# Side-chain swaps in a minibinder against a Carnobacterium GNAT acetyltransferase

The target is a GNAT acetyltransferase from Carnobacterium.

Target sequence: MAELDGHIAGYVTLVRKAKNGPFQASELPEVADFNVFEKYQKQGIGSSLLAAAENKAEQFSSIITLGVGLHKGYGAAQRIYVKRGTLPDGSGVWFENKNVDSGEACMNNDDLCIYMSKNLKNTNIDYYIRIGGTMNVGKKLCSRG

Starting binder: SPRRLYRFELPLGDSPDDEIFVNLSIIAPISPAELEAVLAQIERNLEKLADLSPSMRRRLRDFMDEVRRTIAQ

This is the structural model for those sequences.
């Protein structure tokens, strides 16, 4: 495969119900994958993708969630999430789908992450009708199995 | 000037509670090899998220074929 860095593309994947992490028990929707290929200068494609996922999640939830990696490859994703109003959930660090204690040794790989959430203002949930959707951010591969 | 922006949506799932939604944006021109790399990454990540049923695999294949056709025009 030649070069992906010079191309303008991106995608986001939203899972209707979180499969892992602190939001699984609440069955909250989760951005499960989000990739924006580098060299997007100022196209805003990442923000528009996240907005699309948020709009989808609003159809059935007042909250959208995600996990984001901690190694330096996730820095841009972390900044985008914070700028768009997504905040850490307060549960601390997770590694291989487990909430880890202070002092525990972990590999600084894609399985080392924090979880974040964002309150959505316009929920299109009909209590008597159900609909579904899902989401994630570029260069981030915080695995969720 | 901006190139063409294409947007694609893929709802995927056999039940509402297990639904996965993919939103893909492409700003053409993009080479066929680069497009295939993007589609392959989407497929790999979907396989990590869920056990894809035969019907979900058919819908994913149809989606990727539609993206290919639309971008190639």
């Amino acid at each position: 495969m030649a070069e992906l860095d010079g191309h303008i593309a991106g995608y986001v994947t939203l899972v209707r119900k979180a499969k892992n992490g602190p939001f699984q028990a609440s069955e909250l929707p989760e951005v499960a994958d989000f990739n924006v290929f580098e060299k997007y200068q100022k196209q805003g494609i990442g923000s528009s993708l996240l907005a699309a996922a948020e709009n989808k999640a609003e159809q059935f939830s007042s909250i959208i969630t995600l996990g984001v990696g901690l190694h330096k490859g996730y820095g841009a994703a972390q900044r985008i999430y914070v700028k768009r109003g997504t905040l850490p959930d307060g549960s601390g660090v997770w590694f291989e789908n487990k909430n880890v204690d202070s002092g525990e040794a972990c590999m600084n790989n894609d399985d080392l992450c924090i979880y974040m959430s964002k309150n959505l203002k316009n929920t299109n949930i009909d209590y008597y009708i159900r609909i579904g959707g899902t989401m994630n951010v570029g260069k981030k591969l915080c695995s969720r199995g | 000037s901006p190139r063409r922006l294409y947007r694609f949506e893929l709802p995927l799932g056999d039940s509402p509670d297990d639904e996965i939604f993919v939103n893909l944006s492409i700003i053409a021109p993009i080479s066929p090899a680069e497009l295939e790399a993007v589609l392959a990454q989407i497929e790999r990540n979907l396989e990590k998220l869920a056990d894809l049923s035969p019907s979900m695999r058919r819908r994913l294949r149809d989606f990727m074929d539609e993206v290919r056709r639309t971008i190639a025009q």

The structures and binding effects described here, however plausible, are computed predictions rather than measurements.

## 1. Positions 19, 23 and 41

Putting lysine in place of both Glu19 and Asn23 of the binder, with glutamate in place of Gln41, is predicted to strongly disfavor binding. Originally, loop residue Glu19 and strand residue Asn23 make backbone hydrogen bonds to target Arg16 and Val12, while helical Gln41 rests on target Tyr11 and Phe37. The variant cannot be placed reliably, so contacts cannot show which charge change matters. The starting binder remains the working design.

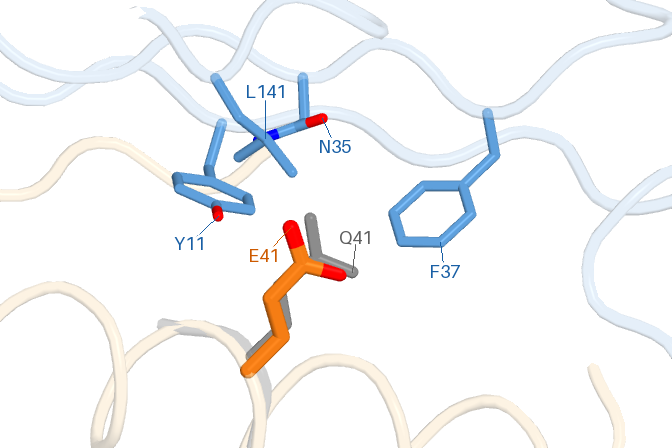
Glutamate (orange) in place of Gln41 (gray), overlaid on the earlier pose, with target Tyr11, Asn35 and Phe37 (blue). Each close-up shows one of several predicted models, with close polar atoms joined by dashes; only those that persist from model to model count as bonds in the text.

## 2. Positions 22, 23 and 48

The variant with proline in place of Val22, histidine in place of Asn23 and leucine in place of Lys48 looks like a much worse predicted binder than the working design. Val22 lies against target Thr13, which proline only grazes as the binder shifts. His23 keeps the backbone bond to target Val12, and position 48 has no lasting contact either way. Proline, which suits strands poorly, is the likeliest cause.

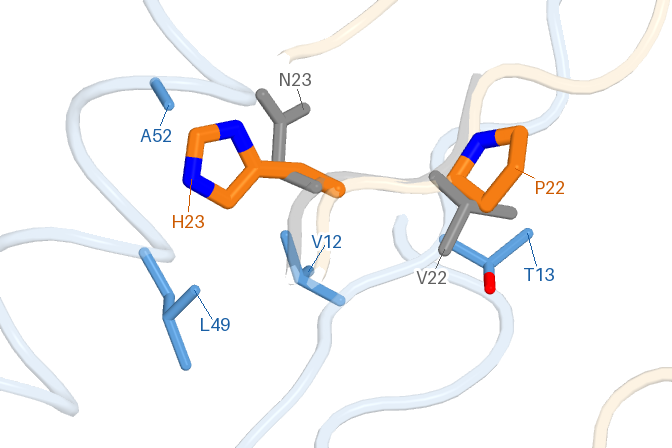
Histidine in place of Asn23 and proline in place of Val22, with target Val12, Thr13, Leu49 and Ala52.

## 3. Position 16

For arginine in place of Pro16, the computed verdict is strongly beneficial. Proline in this binder loop brushes the target's Arg16, whereas arginine finds no stable partner, and binder Ser25 loses its packing against target Ile45. These contacts do not explain the gain. The swap enters the working design.

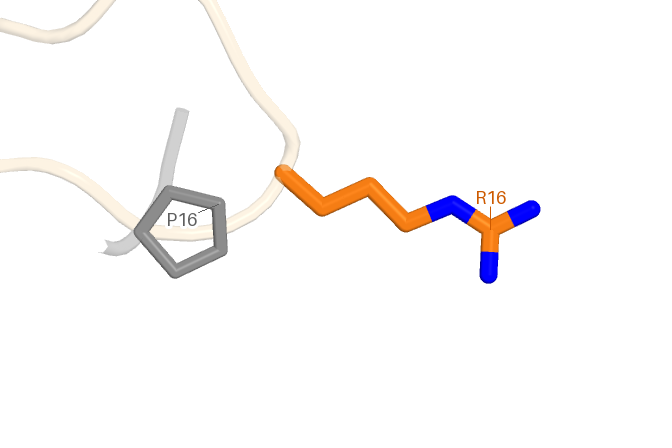
Arginine in place of Pro16, with the old binder overlaid on the new pose.

## 4. Position 25

Glutamate in place of Ser25 seems to do little to predicted binding. This strand position keeps its backbone bond to target Gly10, and the longer side chain hydrogen-bonds to target Ser48 and reaches target Leu49. The cost of partly burying a charge may offset these additions. Serine stays.

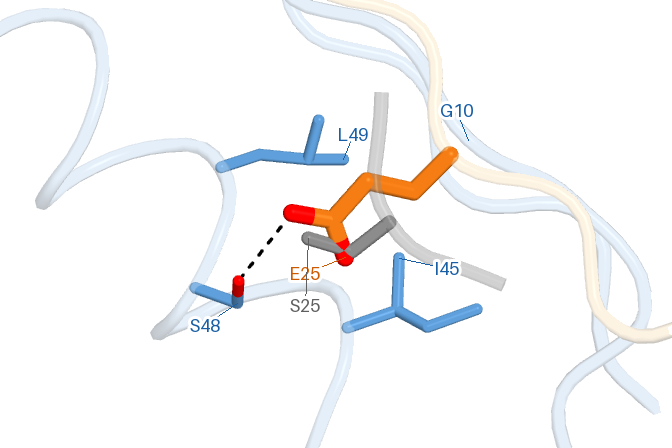
Glutamate in place of Ser25, with target Gly10, Ile45, Ser48 and Leu49.

## 5. Position 25

Leucine in place of Ser25 has an essentially neutral influence on modelled binding. The bond to target Gly10 persists, and leucine settles against target Ile45 and Leu49 as the binder shifts. Extra nonpolar contact here evidently earns no more than polar contact, and serine is again retained.

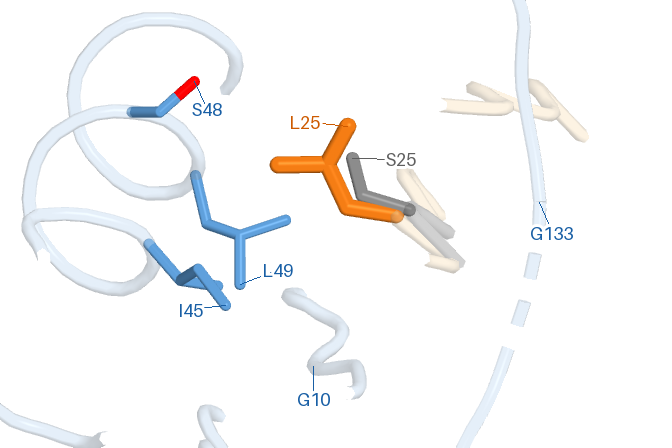
Leucine in place of Ser25, with the old binder overlaid on the new pose beside target Gly10, Ile45 and Leu49.

## 6. Position 41

The variant with glutamate in place of Gln41 looks like neither a better nor a worse predicted binder than the working design. Glutamate still leans on target Tyr11 but gives up glutamine's hydrogen bond to it and the contact with target Phe37. The swap is not kept, but its tolerance points toward one or both lysines as the problem in variant 1.

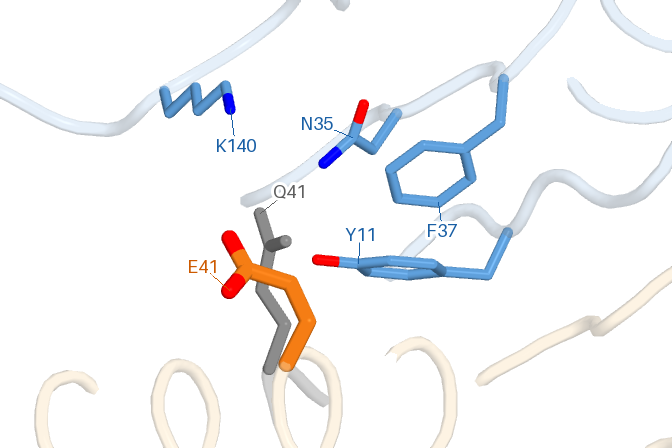
Glutamate in place of Gln41, with target Tyr11, Asn35, Phe37 and Lys140.

## 7. Positions 17, 29 and 49

For glutamate in place of Asp17, lysine in place of Pro29 and methionine in place of binder Leu49, the computed verdict is strongly detrimental. Both loop positions remain in marginal contact. On the helix, methionine keeps leucine's contact with target Ala32 and adds target Thr13, while binder Asn45 loses its hydrogen bond to target Asp33. That loss may contribute, but no swap can be singled out.

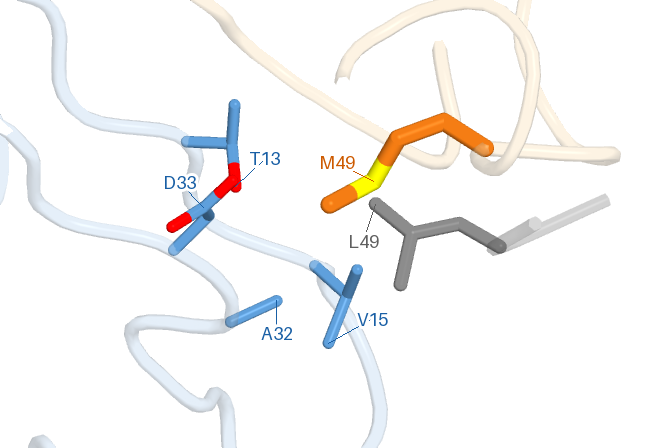
Methionine in place of binder Leu49, with target Thr13, Val15, Ala32 and Asp33.

## 8. Positions 19, 27 and 29

Aspartate in place of Glu19, lysine in place of Ile27 and isoleucine in place of Pro29 together seem to hurt predicted binding. Backbone bonds to target Arg16 and Ile8 survive, and Ile29 meets target His7. However, position 27 loses its hold on target Ile45, and the binder shifts. A charged lysine plausibly suits this nonpolar patch poorly.

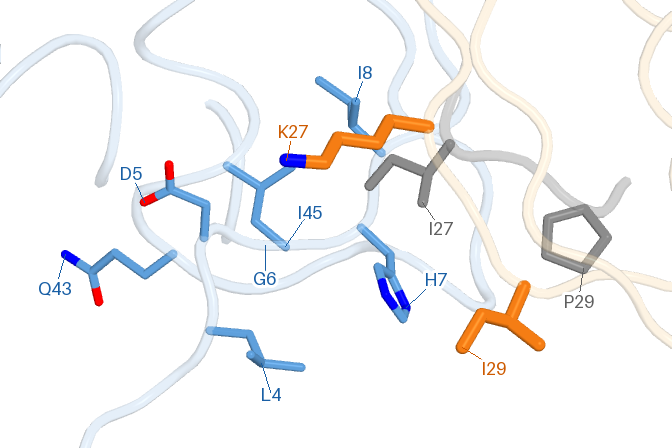
Lysine in place of Ile27 and isoleucine in place of Pro29, with target His7, Ile8 and Ile45.

## 9. Positions 1, 19 and 34

Tyrosine in place of Ser1, alanine in place of Glu19 and asparagine in place of Glu34 are together predicted to disfavor binding. Position 1 stays uninvolved, helix position 34 loses a glancing contact with target His7, and Ala19 keeps the backbone bond to target Arg16. The binder shifts, and its Ile27 unpairs from target Ile8. Removing a negative charge near target Arg16 may play a part.

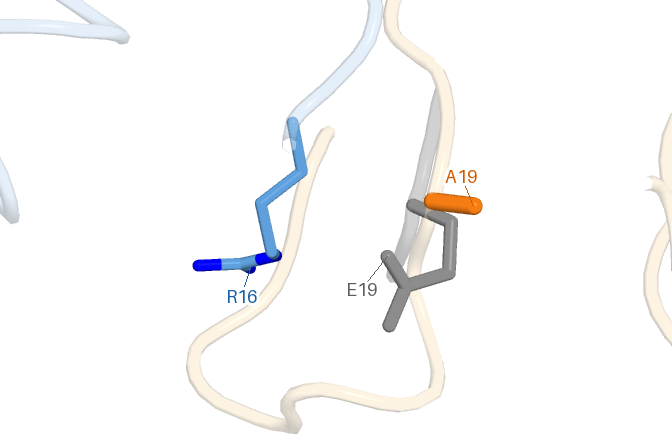
Alanine in place of Glu19, with target Arg16.

## 10. Positions 3, 18 and 42

The variant with serine in place of Arg3, glutamate in place of Asp18 and valine in place of Ile42 looks like a worse predicted binder than the working design. In the loops, position 3 loses a faint contact with target His7 and position 18 remains unengaged. Helical Val42 still meets target Tyr11, perhaps covering less of the ring, but the contacts offer no clear explanation.

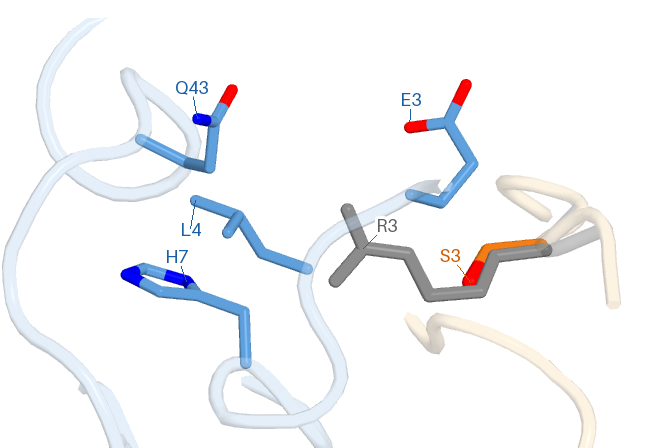
Serine in place of Arg3, with target Glu3, Leu4, His7 and Gln43.

## 11. Positions 3, 19 and 21

For methionine in place of Arg3, aspartate in place of Glu19 and leucine in place of Phe21, the computed verdict is detrimental. Position 3 drifts from target His7, while the other two keep their backbone bonds. The Phe21 ring extends from the strand across target Leu14, Lys56 and Phe60, whereas leucine packs only against Lys56. Poorer coverage of this patch is a likely contributor.

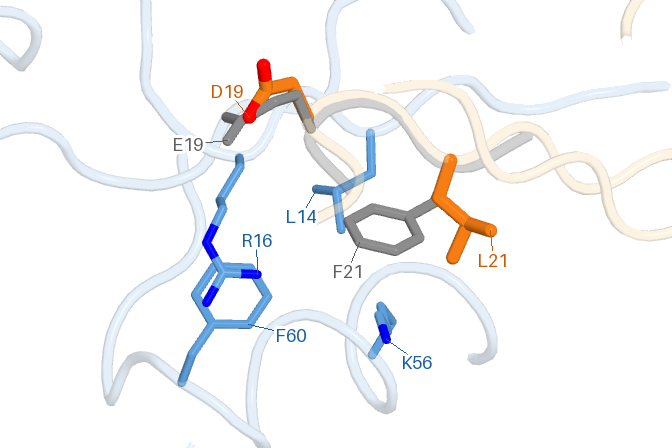
Leucine in place of Phe21 and aspartate in place of Glu19, with target Leu14, Arg16, Lys56 and Phe60.

## 12. Position 46

Asparagine in place of Leu46 seems to hurt predicted binding severely. The helical leucine hardly reaches target Thr13, and asparagine forms a hydrogen bond to it, yet binder Phe21 loses contact with target Phe60. Leucine may support the binder's own hydrophobic core, a role that a polar side chain with low helix propensity would fill badly.

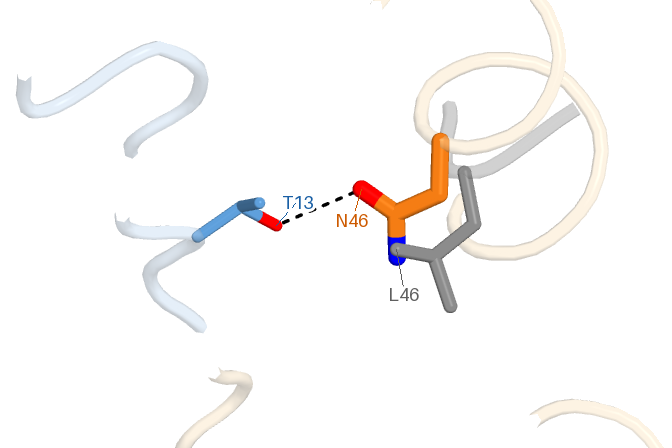
Asparagine in place of Leu46, with target Thr13.

## 13. Positions 23, 27 and 41

Phenylalanine in place of Asn23, methionine in place of Ile27 and leucine in place of Gln41 are together predicted to favor binding. Where asparagine packs only against target Ala52, the ring spans target Val12, Ala52, Ala53 and Lys56, with backbone pairing intact. Met27 trades packing on target Ile45 for target Ile8. Leu41 loses the hydrogen bond to target Tyr11 but still lies against it and target Phe37. Greater nonpolar burial probably explains the gain, though the individual contributions are unresolved. All three swaps join Arg16 in the working design.

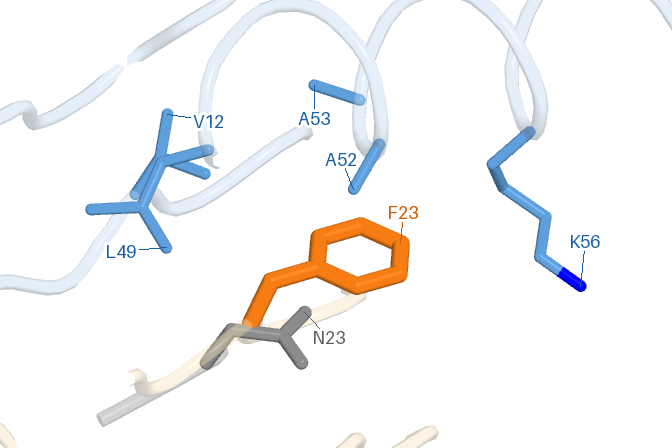
Phenylalanine in place of Asn23, with target Val12, Ala52, Ala53 and Lys56.

## 14. Positions 9, 23 and 42

The variant with glutamine in place of Glu9, serine in place of Phe23 and tyrosine in place of Ile42 looks like a much worse predicted binder than the working design. Neutral glutamine forfeits the salt bridge from the binder's first strand to target Lys56. Serine keeps the backbone bond to target Val12 but none of the ring's packing, while Tyr42 still touches target Tyr11. Either loss could matter, as could the added bulk.

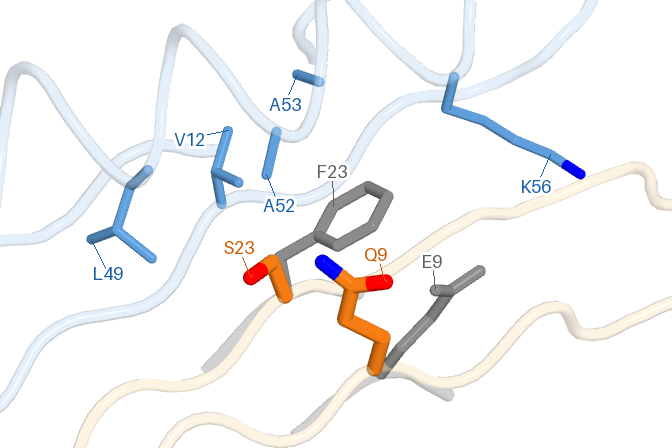
Serine in place of Phe23 and glutamine in place of Glu9, with target Val12, Ala52, Ala53 and Lys56.

## 15. Position 24

For isoleucine in place of Leu24, the computed verdict is detrimental. Both isomers contact target Tyr11, but binder Asp17 loses its salt bridge to target Lys17, and binder Glu19 no longer packs against target Arg16. Branching closer to the backbone may nudge the strand and disturb the preceding loop.

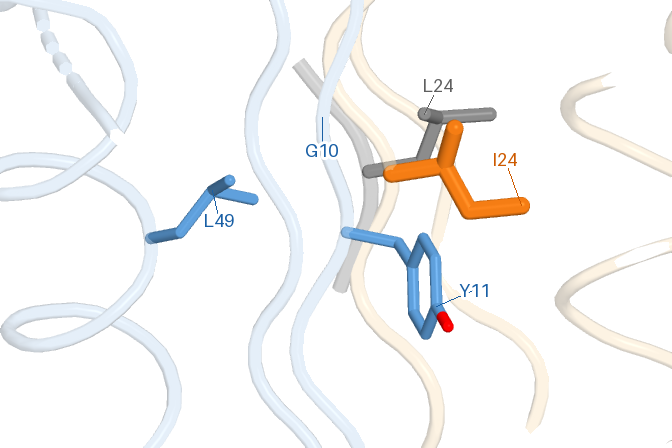
Isoleucine in place of Leu24, with target Gly10, Tyr11 and Leu49.

## 16. Position 22

Proline in place of Val22 seems to hurt predicted binding greatly. Valine sits against target Tyr11 and Thr13, whereas the variant finds no dependable placement. Proline lacks an amide hydrogen and restricts the backbone, so it probably distorts the pairing strand, as suspected in variant 2.

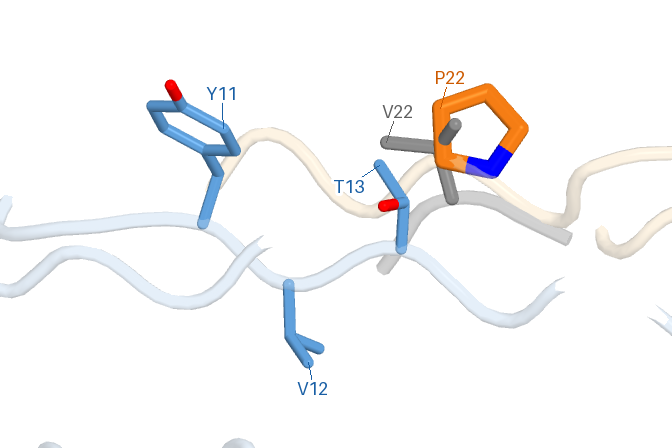
Proline in place of Val22, with target Tyr11, Val12 and Thr13.

## 17. Position 21

Valine in place of Phe21 is predicted to strongly disfavor binding. It keeps the backbone bond to target Leu14 and touches target Lys56, but loses the ring's packing against target Leu14 and Phe60. The binder moves, and its Met27 unpairs from target Ile8. Together with variant 11, this suggests that smaller aliphatic side chains cannot fill the site.

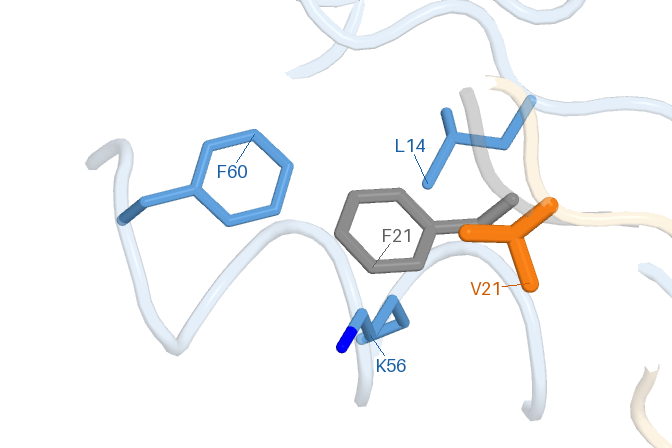
Valine in place of Phe21, with target Leu14, Lys56 and Phe60.

## What the target asks of a binder

The best design is variant 13, which carries Arg16, Phe23, Met27 and Leu41 and is predicted to bind far better than the starting binder.

Final sequence: SPRRLYRFELPLGDSRDDEIFVFLSIMAPISPAELEAVLALIERNLEKLADLSPSMRRRLRDFMDEVRRTIAQ

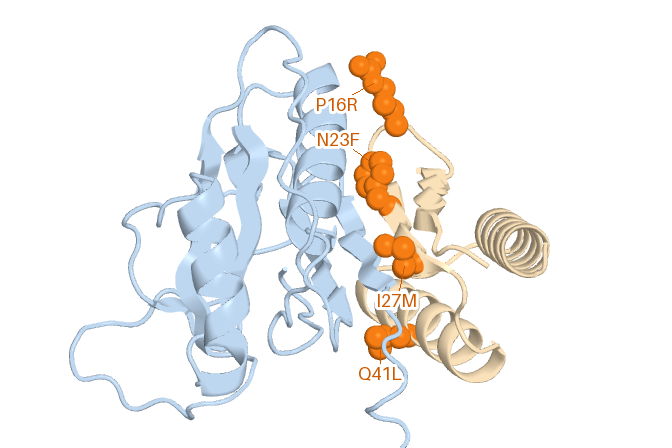
The final complex, with the target pale blue, the binder pale orange and side chains that differ from the start as orange spheres.

The predictions favor a binder whose residues 19 to 27 pair, backbone to backbone, with the target from Arg16 to Ile8. They favor large aromatic side chains at binder position 21, against target Leu14 and Phe60, and, less certainly, at 23, against target Val12 and Ala52. Valine suits position 22, leucine 24 and probably a nonpolar residue 27, while 25 is tolerant.

On the binder helix, Val38, Leu41 and Ile42 cover target Tyr11 and Phe37, although position 41 also accepts polar residues, and Asn45 hydrogen-bonds to target Asp33. Acidic residues at binder positions 9, 17 and 19 complement target Lys56, Lys17 and Arg16, though none is tested alone. Arginine is favored over proline at binder position 16, despite ending up near the target's own Arg16. The predictions argue against proline at 22, smaller side chains at 21, isoleucine at 24 and trading the nonpolar Leu46 for a hydrogen bond.